Engineer: An arginine on one of the target's helices sits between both antibody chains. The target is Tai4, a type VI secretion system amidase immunity protein from Brucellaceae, and the binder is an Fv.

Target sequence: MSRFMLTAVVPALFLSITPASADALDTSFKLALYPYAVLKRAAVTCDKPISEYIDYKTRVMEILGKIPDANLRAADRDLEEHYESEARYDLECTDVLLDLYQQTKSSNAERSLKSLNDAVNRKLRE

Starting Fv: VH: QVQLQESGPGLVEPSGTLSLTCAVSGGYITAEALYTWVRQTPGTGLEWIGEIFYFGLANYNPSLKSRVTISVDKSKNQFSLKLSSVIAADTAAYYCARGDSTKGGMDYWGQGTLVTVSS VL: DIQMTQSPSSLSASVGDRVSITCRASQNVNNRLNWYQQKPGKAPKLLINAASRLQSGVPSRVSGSGSGTDFTLTISSLQSEDFATYYCQQDYGTTVTFGQGTKVEIK

What surrounds that arginine?

Analyst: These structures and outcomes are all computed, not measured. Numbering runs sequentially along each chain, and residues without a heavy or light label are the target's. The arginine, R73, forms a salt bridge with heavy E51, rests against heavy L34 and makes backbone hydrogen bonds with light CDR-L3. Nearby, heavy CDR-H2 covers M61 and L72, while CDR-H3 meets D76 and E80. Each trial is compared with the parent, the best design so far.

Engineer: What does heavy F53H + light R32F do?

Analyst: It is predicted to destabilize the complex. Heavy F53 lies against M61, L72 and D76, while the smaller, more polar histidine keeps only L72. Light F32 still touches R77 and removes a pairing of like charges. Lost hydrophobic contact may outweigh that relief, though the two effects are not separated.

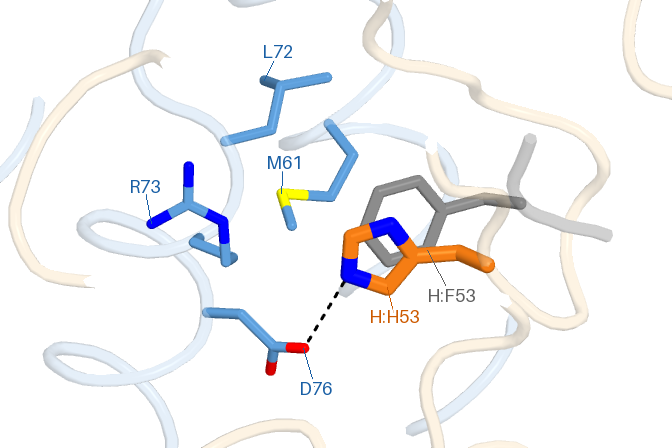
Heavy F53H near M61, L72, R73 and D76, with the old side chain gray, the new one orange and the target's residues blue. These views use one predicted model apiece and draw its polar contacts as dashes; the text follows the consensus of the predictions, so the two can differ.

Engineer: And light D91W, in CDR-L3?

Analyst: This is predicted to destabilize the complex greatly. The backbone hydrogen bond to R73 disappears, and the tryptophan leans on R77 instead. Heavy CDR-H1 gains polar contacts and heavy L57 leaves E62, suggesting that the bulky ring shifts the fit. Losing a negative charge near two arginines may also matter.

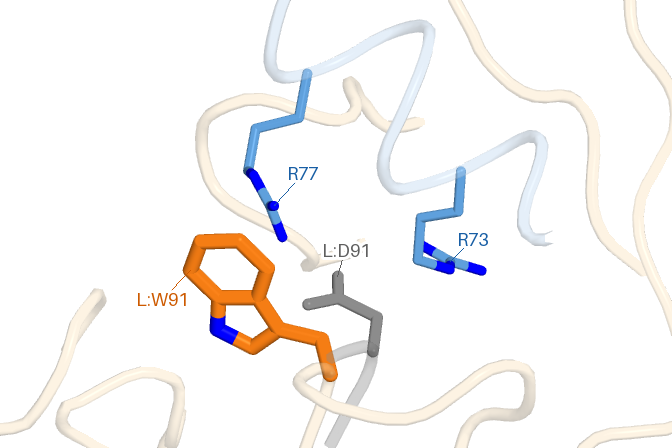
Light D91W beside R73 and R77.

Engineer: How does heavy A31T + light Y92R fare?

Analyst: Predicted stability is about unchanged. In CDR-H1, threonine keeps alanine's contact with I54 and adds hydrogen bonding to K57, without evident benefit. Light 92 bonds to N71 through its backbone, which arginine does just as tyrosine does.

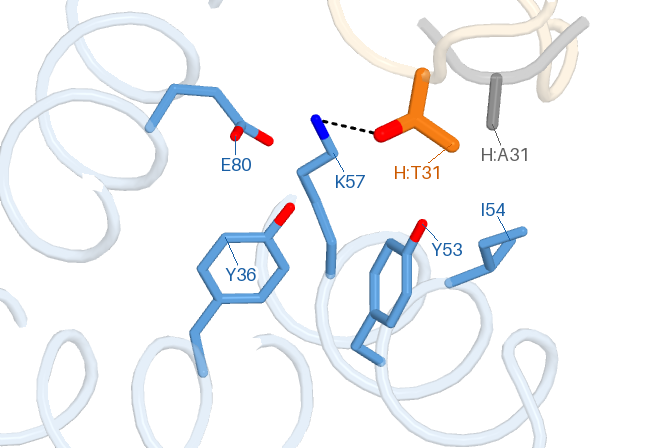
Heavy A31T among Y36, Y53, I54, K57 and E80.

Engineer: What about heavy F55L, in CDR-H2?

Analyst: The change is predicted to destabilize the complex. Phenylalanine spans T58 and M61, whereas leucine reaches only T58, and heavy T102 also loses E80. Leucine seems a poorer fit here, though the lost contacts need not be the cause.

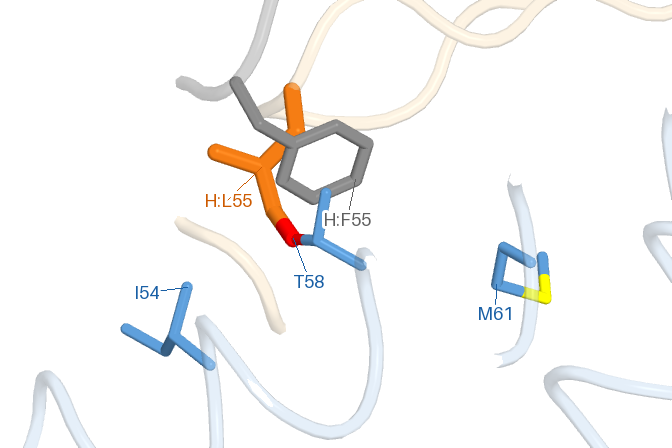
Heavy F55L near I54, T58 and M61.

Engineer: What comes of heavy S101Y + light Y92K?

Analyst: Together they are predicted to destabilize the complex severely. In CDR-H3, serine hydrogen-bonds to D76, while tyrosine merely lies against it. Light K92 keeps the backbone bond to N71, so the large ring at heavy 101 is the likelier culprit.

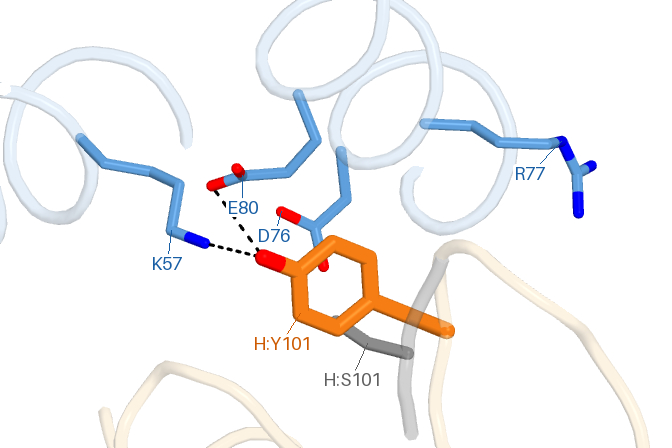
Heavy S101Y with K57, D76, R77 and E80.

Engineer: And heavy L34I + light T94V?

Analyst: The pair is predicted to stabilize the complex and becomes the parent. Heavy I34, in CDR-H1, rests against R73 as leucine does. Light V94 retains the N71 contact and the backbone bond to R73, and adds contact with D69. Elsewhere, heavy A31 trades I54 for a backbone bond to K57, and heavy E32 gains a salt bridge with K40 while nearing the like-charged E80. The branched nonpolar side chains may seat the loops better, but neither can be credited alone.

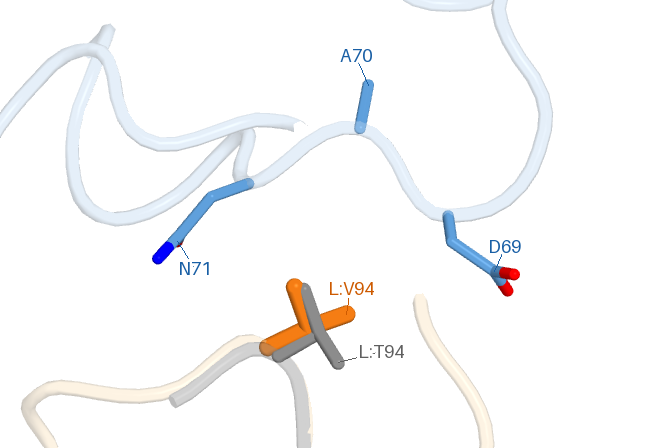
Light T94V near D69, A70 and N71, with the old binder laid onto the new pose.

Engineer: What does heavy S101E do?

Analyst: It is predicted to destabilize the complex, so serine stays. Glutamate touches D76 but loses the hydrogen bond, and it brings a negative charge to an acidic patch. As with tyrosine, the inference is that a small hydroxyl side chain suits this spot better.

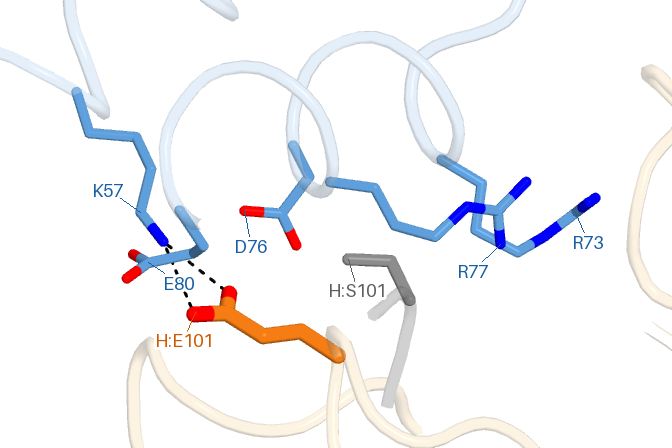
Heavy S101E among K57, R73, D76, R77 and E80.

Engineer: How about light V96I, in CDR-L3?

Analyst: That is predicted to stabilize the complex, and it is carried forward. Valine only grazes R73, while isoleucine, one carbon larger, settles against it. Arginine has a nonpolar stem, and filling the space beside this one plausibly outweighs the contacts lost elsewhere, including a salt bridge between light R32 and E81.

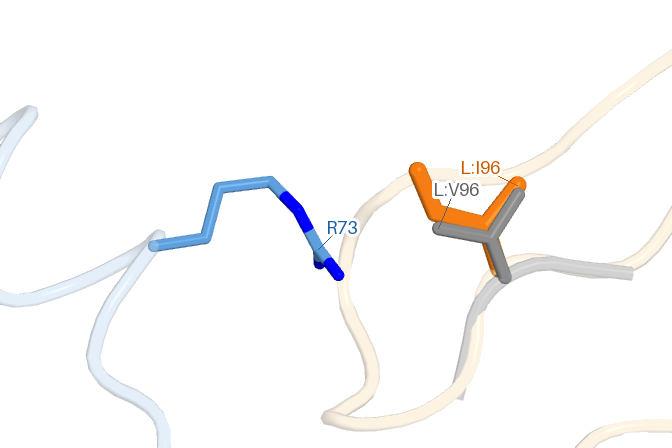
Light V96I beside R73.

Engineer: What happens with heavy Y54H + light D91Y?

Analyst: The combination is predicted to destabilize the complex. In CDR-H2, tyrosine sits against I54, but histidine only brushes I54 and T58. Light Y91 loses the backbone bond to R73, echoing tryptophan, and heavy F53 loses its R73 contact too. Either change could contribute.

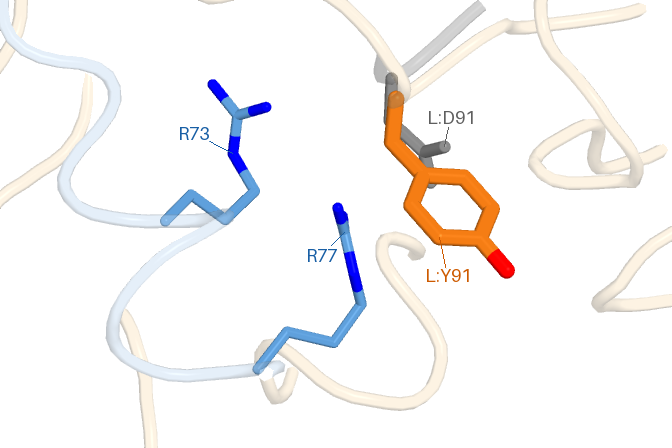
Light D91Y near R73 and R77.

Engineer: And heavy N59Q, in CDR-H2?

Analyst: The complex is predicted to be about as stable as before. Asparagine hardly reaches A70, L72 or R73. The longer glutamine touches L72 and hydrogen-bonds to its backbone, but these contacts bring no evident gain, and the parent stands.

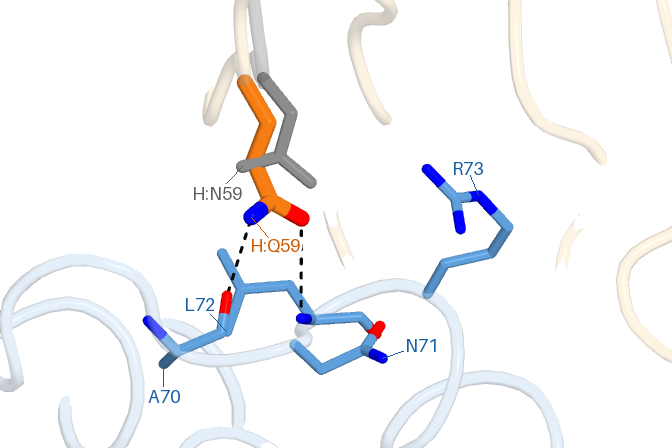
Heavy N59Q with A70, N71, L72 and R73.

Engineer: What does heavy T102E do in CDR-H3?

Analyst: It leaves predicted stability essentially level. Both side chains lie along E80, E81 and E84. Glutamate loses threonine's hydrogen bond to E84 and puts a like charge near E81, yet is tolerated. Contact with this surface may count for more than charge.

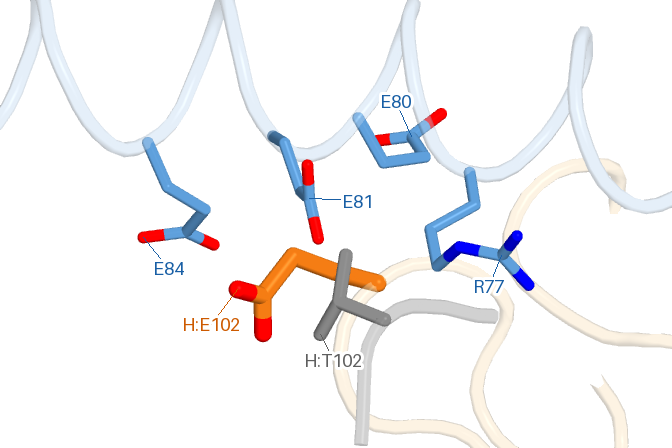
Heavy T102E near R77, E80, E81 and E84.

Engineer: What about heavy F53R + heavy T102K?

Analyst: These are predicted to destabilize the complex. Heavy R53 gains a salt bridge with D76 and a hydrogen bond to the L72 backbone, but gives up phenylalanine's contacts with M61 and R73. Heavy K102 keeps only E80, and heavy CDR-H1 rearranges its contacts. Positive charges look complementary here, yet apparently do not repay the lost packing. The blame cannot be divided.

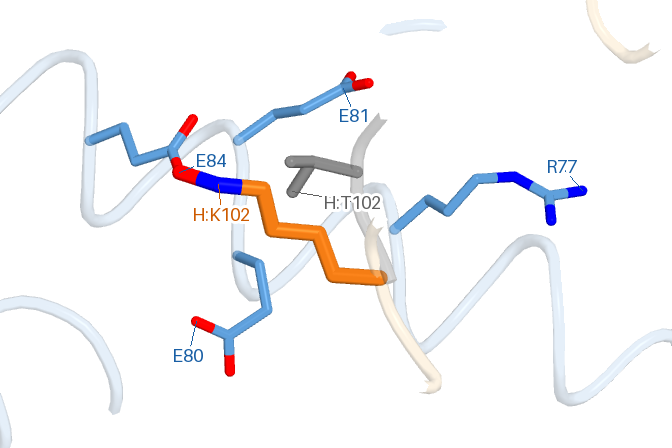
Heavy T102K alongside R77, E80, E81 and E84.

Engineer: How does heavy N59Y + light G93D turn out?

Analyst: It is predicted to destabilize the complex. Tyrosine reaches D69 and L72 and bonds to the A70 backbone, while light D93 preserves glycine's backbone bond to R73. However, heavy A31 loses K57 and heavy E32 loses K40. The added bulk may tilt the Fv away from those lysines, though which change would do so is unclear.

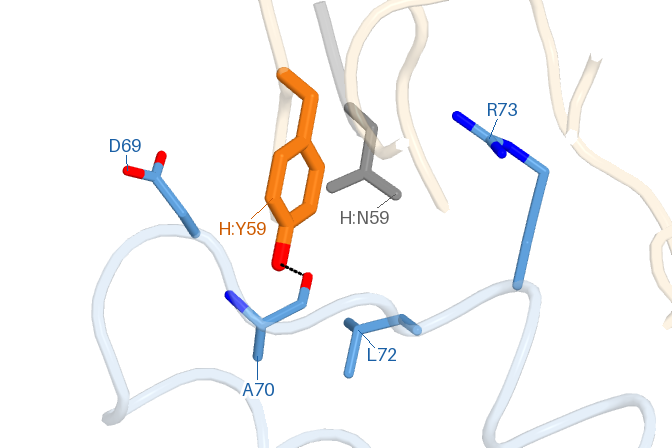
Heavy N59Y near D69, A70, L72 and R73.

Engineer: And heavy F55E + light Y92A?

Analyst: The pair is predicted to have little effect on stability, and the parent stays. Glutamate keeps K57 and T58 but loses M61. Alanine loses tyrosine's contact with P11 but keeps the backbone bond to N71. Since leucine at heavy 55 also loses M61 and fares worse than its own parent, that contact alone cannot explain both results. A negative charge near K57 might compensate, though no salt bridge appears.

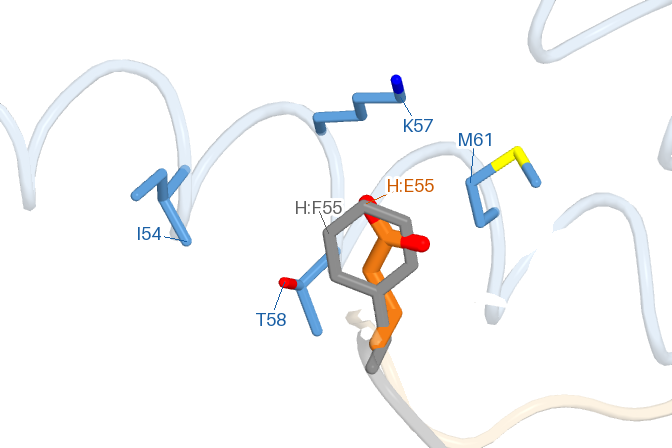
Heavy F55E with I54, K57, T58 and M61.

Engineer: What follows from heavy S101I + light Y92M?

Analyst: They are predicted to destabilize the complex. Isoleucine touches D76 and makes a backbone bond to R77, but cannot replace serine's hydrogen bond to D76. Methionine loses P11 and keeps N71, just as alanine does. That points toward heavy 101, and new salt bridges from heavy K65 to D69 and light D91 to R77 do not rescue the design.

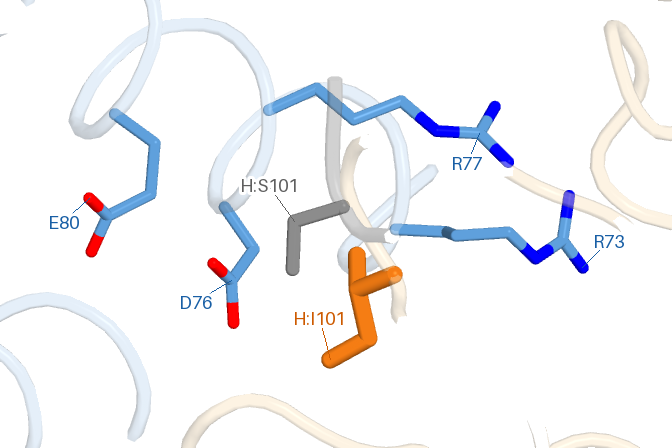
Heavy S101I among R73, D76, R77 and E80.

Engineer: What about heavy A31S + heavy T102L?

Analyst: This combination is predicted to stabilize the complex, making it the new parent. Serine keeps alanine's backbone bond to K57. Leucine gives up the hydrogen bond to E84 but still lies along E80, E81 and E84, perhaps covering their nonpolar stems better. No new contact explains the gain, and neither change appears on its own.

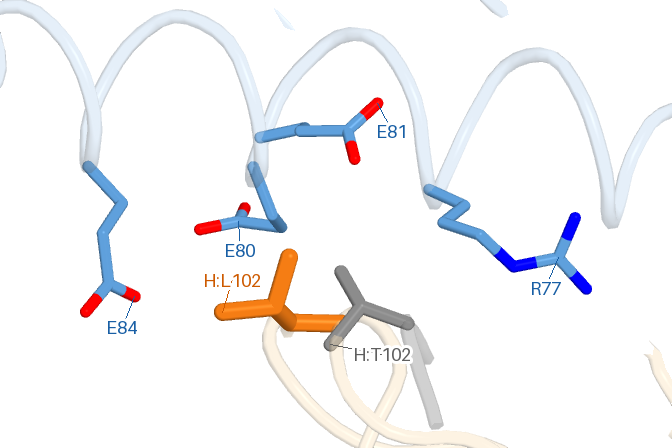
Heavy T102L beside R77, E80, E81 and E84.

Engineer: And light N30L, in CDR-L1?

Analyst: Predicted stability barely moves. Neither asparagine nor leucine makes a consistent contact with the target, so the added hydrophobic surface seems to have no partner. The change is not kept.

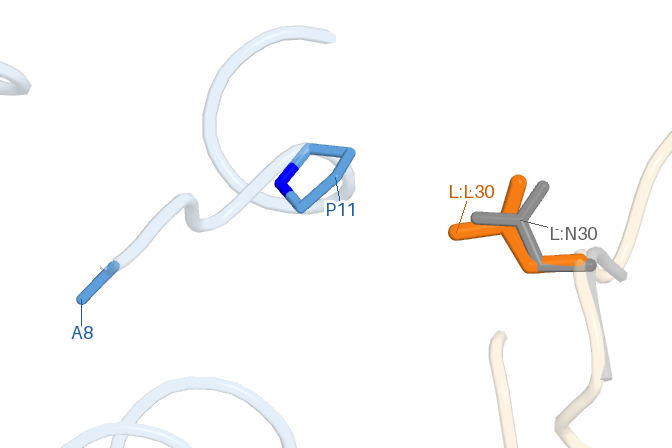
Light N30L with A8 and P11.

Engineer: Which design is best overall?

Analyst: The one carrying heavy A31S + heavy L34I + heavy T102L + light T94V + light V96I. These changes are predicted to stabilize the complex greatly relative to the start, and the modelled interface is a confident one.

Final Fv: VH: QVQLQESGPGLVEPSGTLSLTCAVSGGYITSEAIYTWVRQTPGTGLEWIGEIFYFGLANYNPSLKSRVTISVDKSKNQFSLKLSSVIAADTAAYYCARGDSLKGGMDYWGQGTLVTVSS VL: DIQMTQSPSSLSASVGDRVSITCRASQNVNNRLNWYQQKPGKAPKLLINAASRLQSGVPSRVSGSGSGTDFTLTISSLQSEDFATYYCQQDYGVTITFGQGTKVEIK

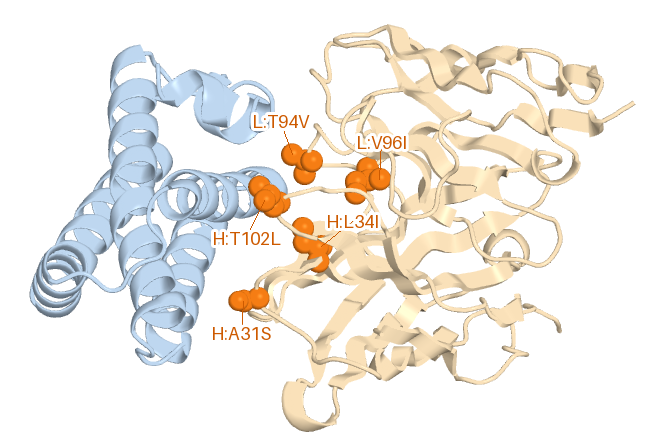
The whole final complex, with the target pale blue, the binder pale orange and the side chains that differ from the start as orange spheres.

Engineer: So what does this target want from a binder?

Analyst: The predictions favor a close enclosure of R73: acidic heavy E51 for its charge, nonpolar heavy I34 and light I96 against its side chain, and backbone bonds from light D91, G93 and V94. They favor keeping heavy F53 and L57 over M61 and L72, and a small hydrogen-bonding serine at heavy 101 for D76. Leucine at heavy 102 suits the glutamate patch, at least together with heavy S31, while heavy S31 and E32 engage K57 and K40. Light 92 appears to work mainly through its backbone, and light 30 seems to matter little.

The predictions disfavor aromatic bulk at light 91, larger side chains at heavy 101 and leucine at heavy 55. With less certainty, since those changes come in pairs, they also disfavor polar replacements for heavy F53. Extra hydrogen bonds and salt bridges do not reliably help here, and the predicted gains come from modest changes that preserve the fit around R73.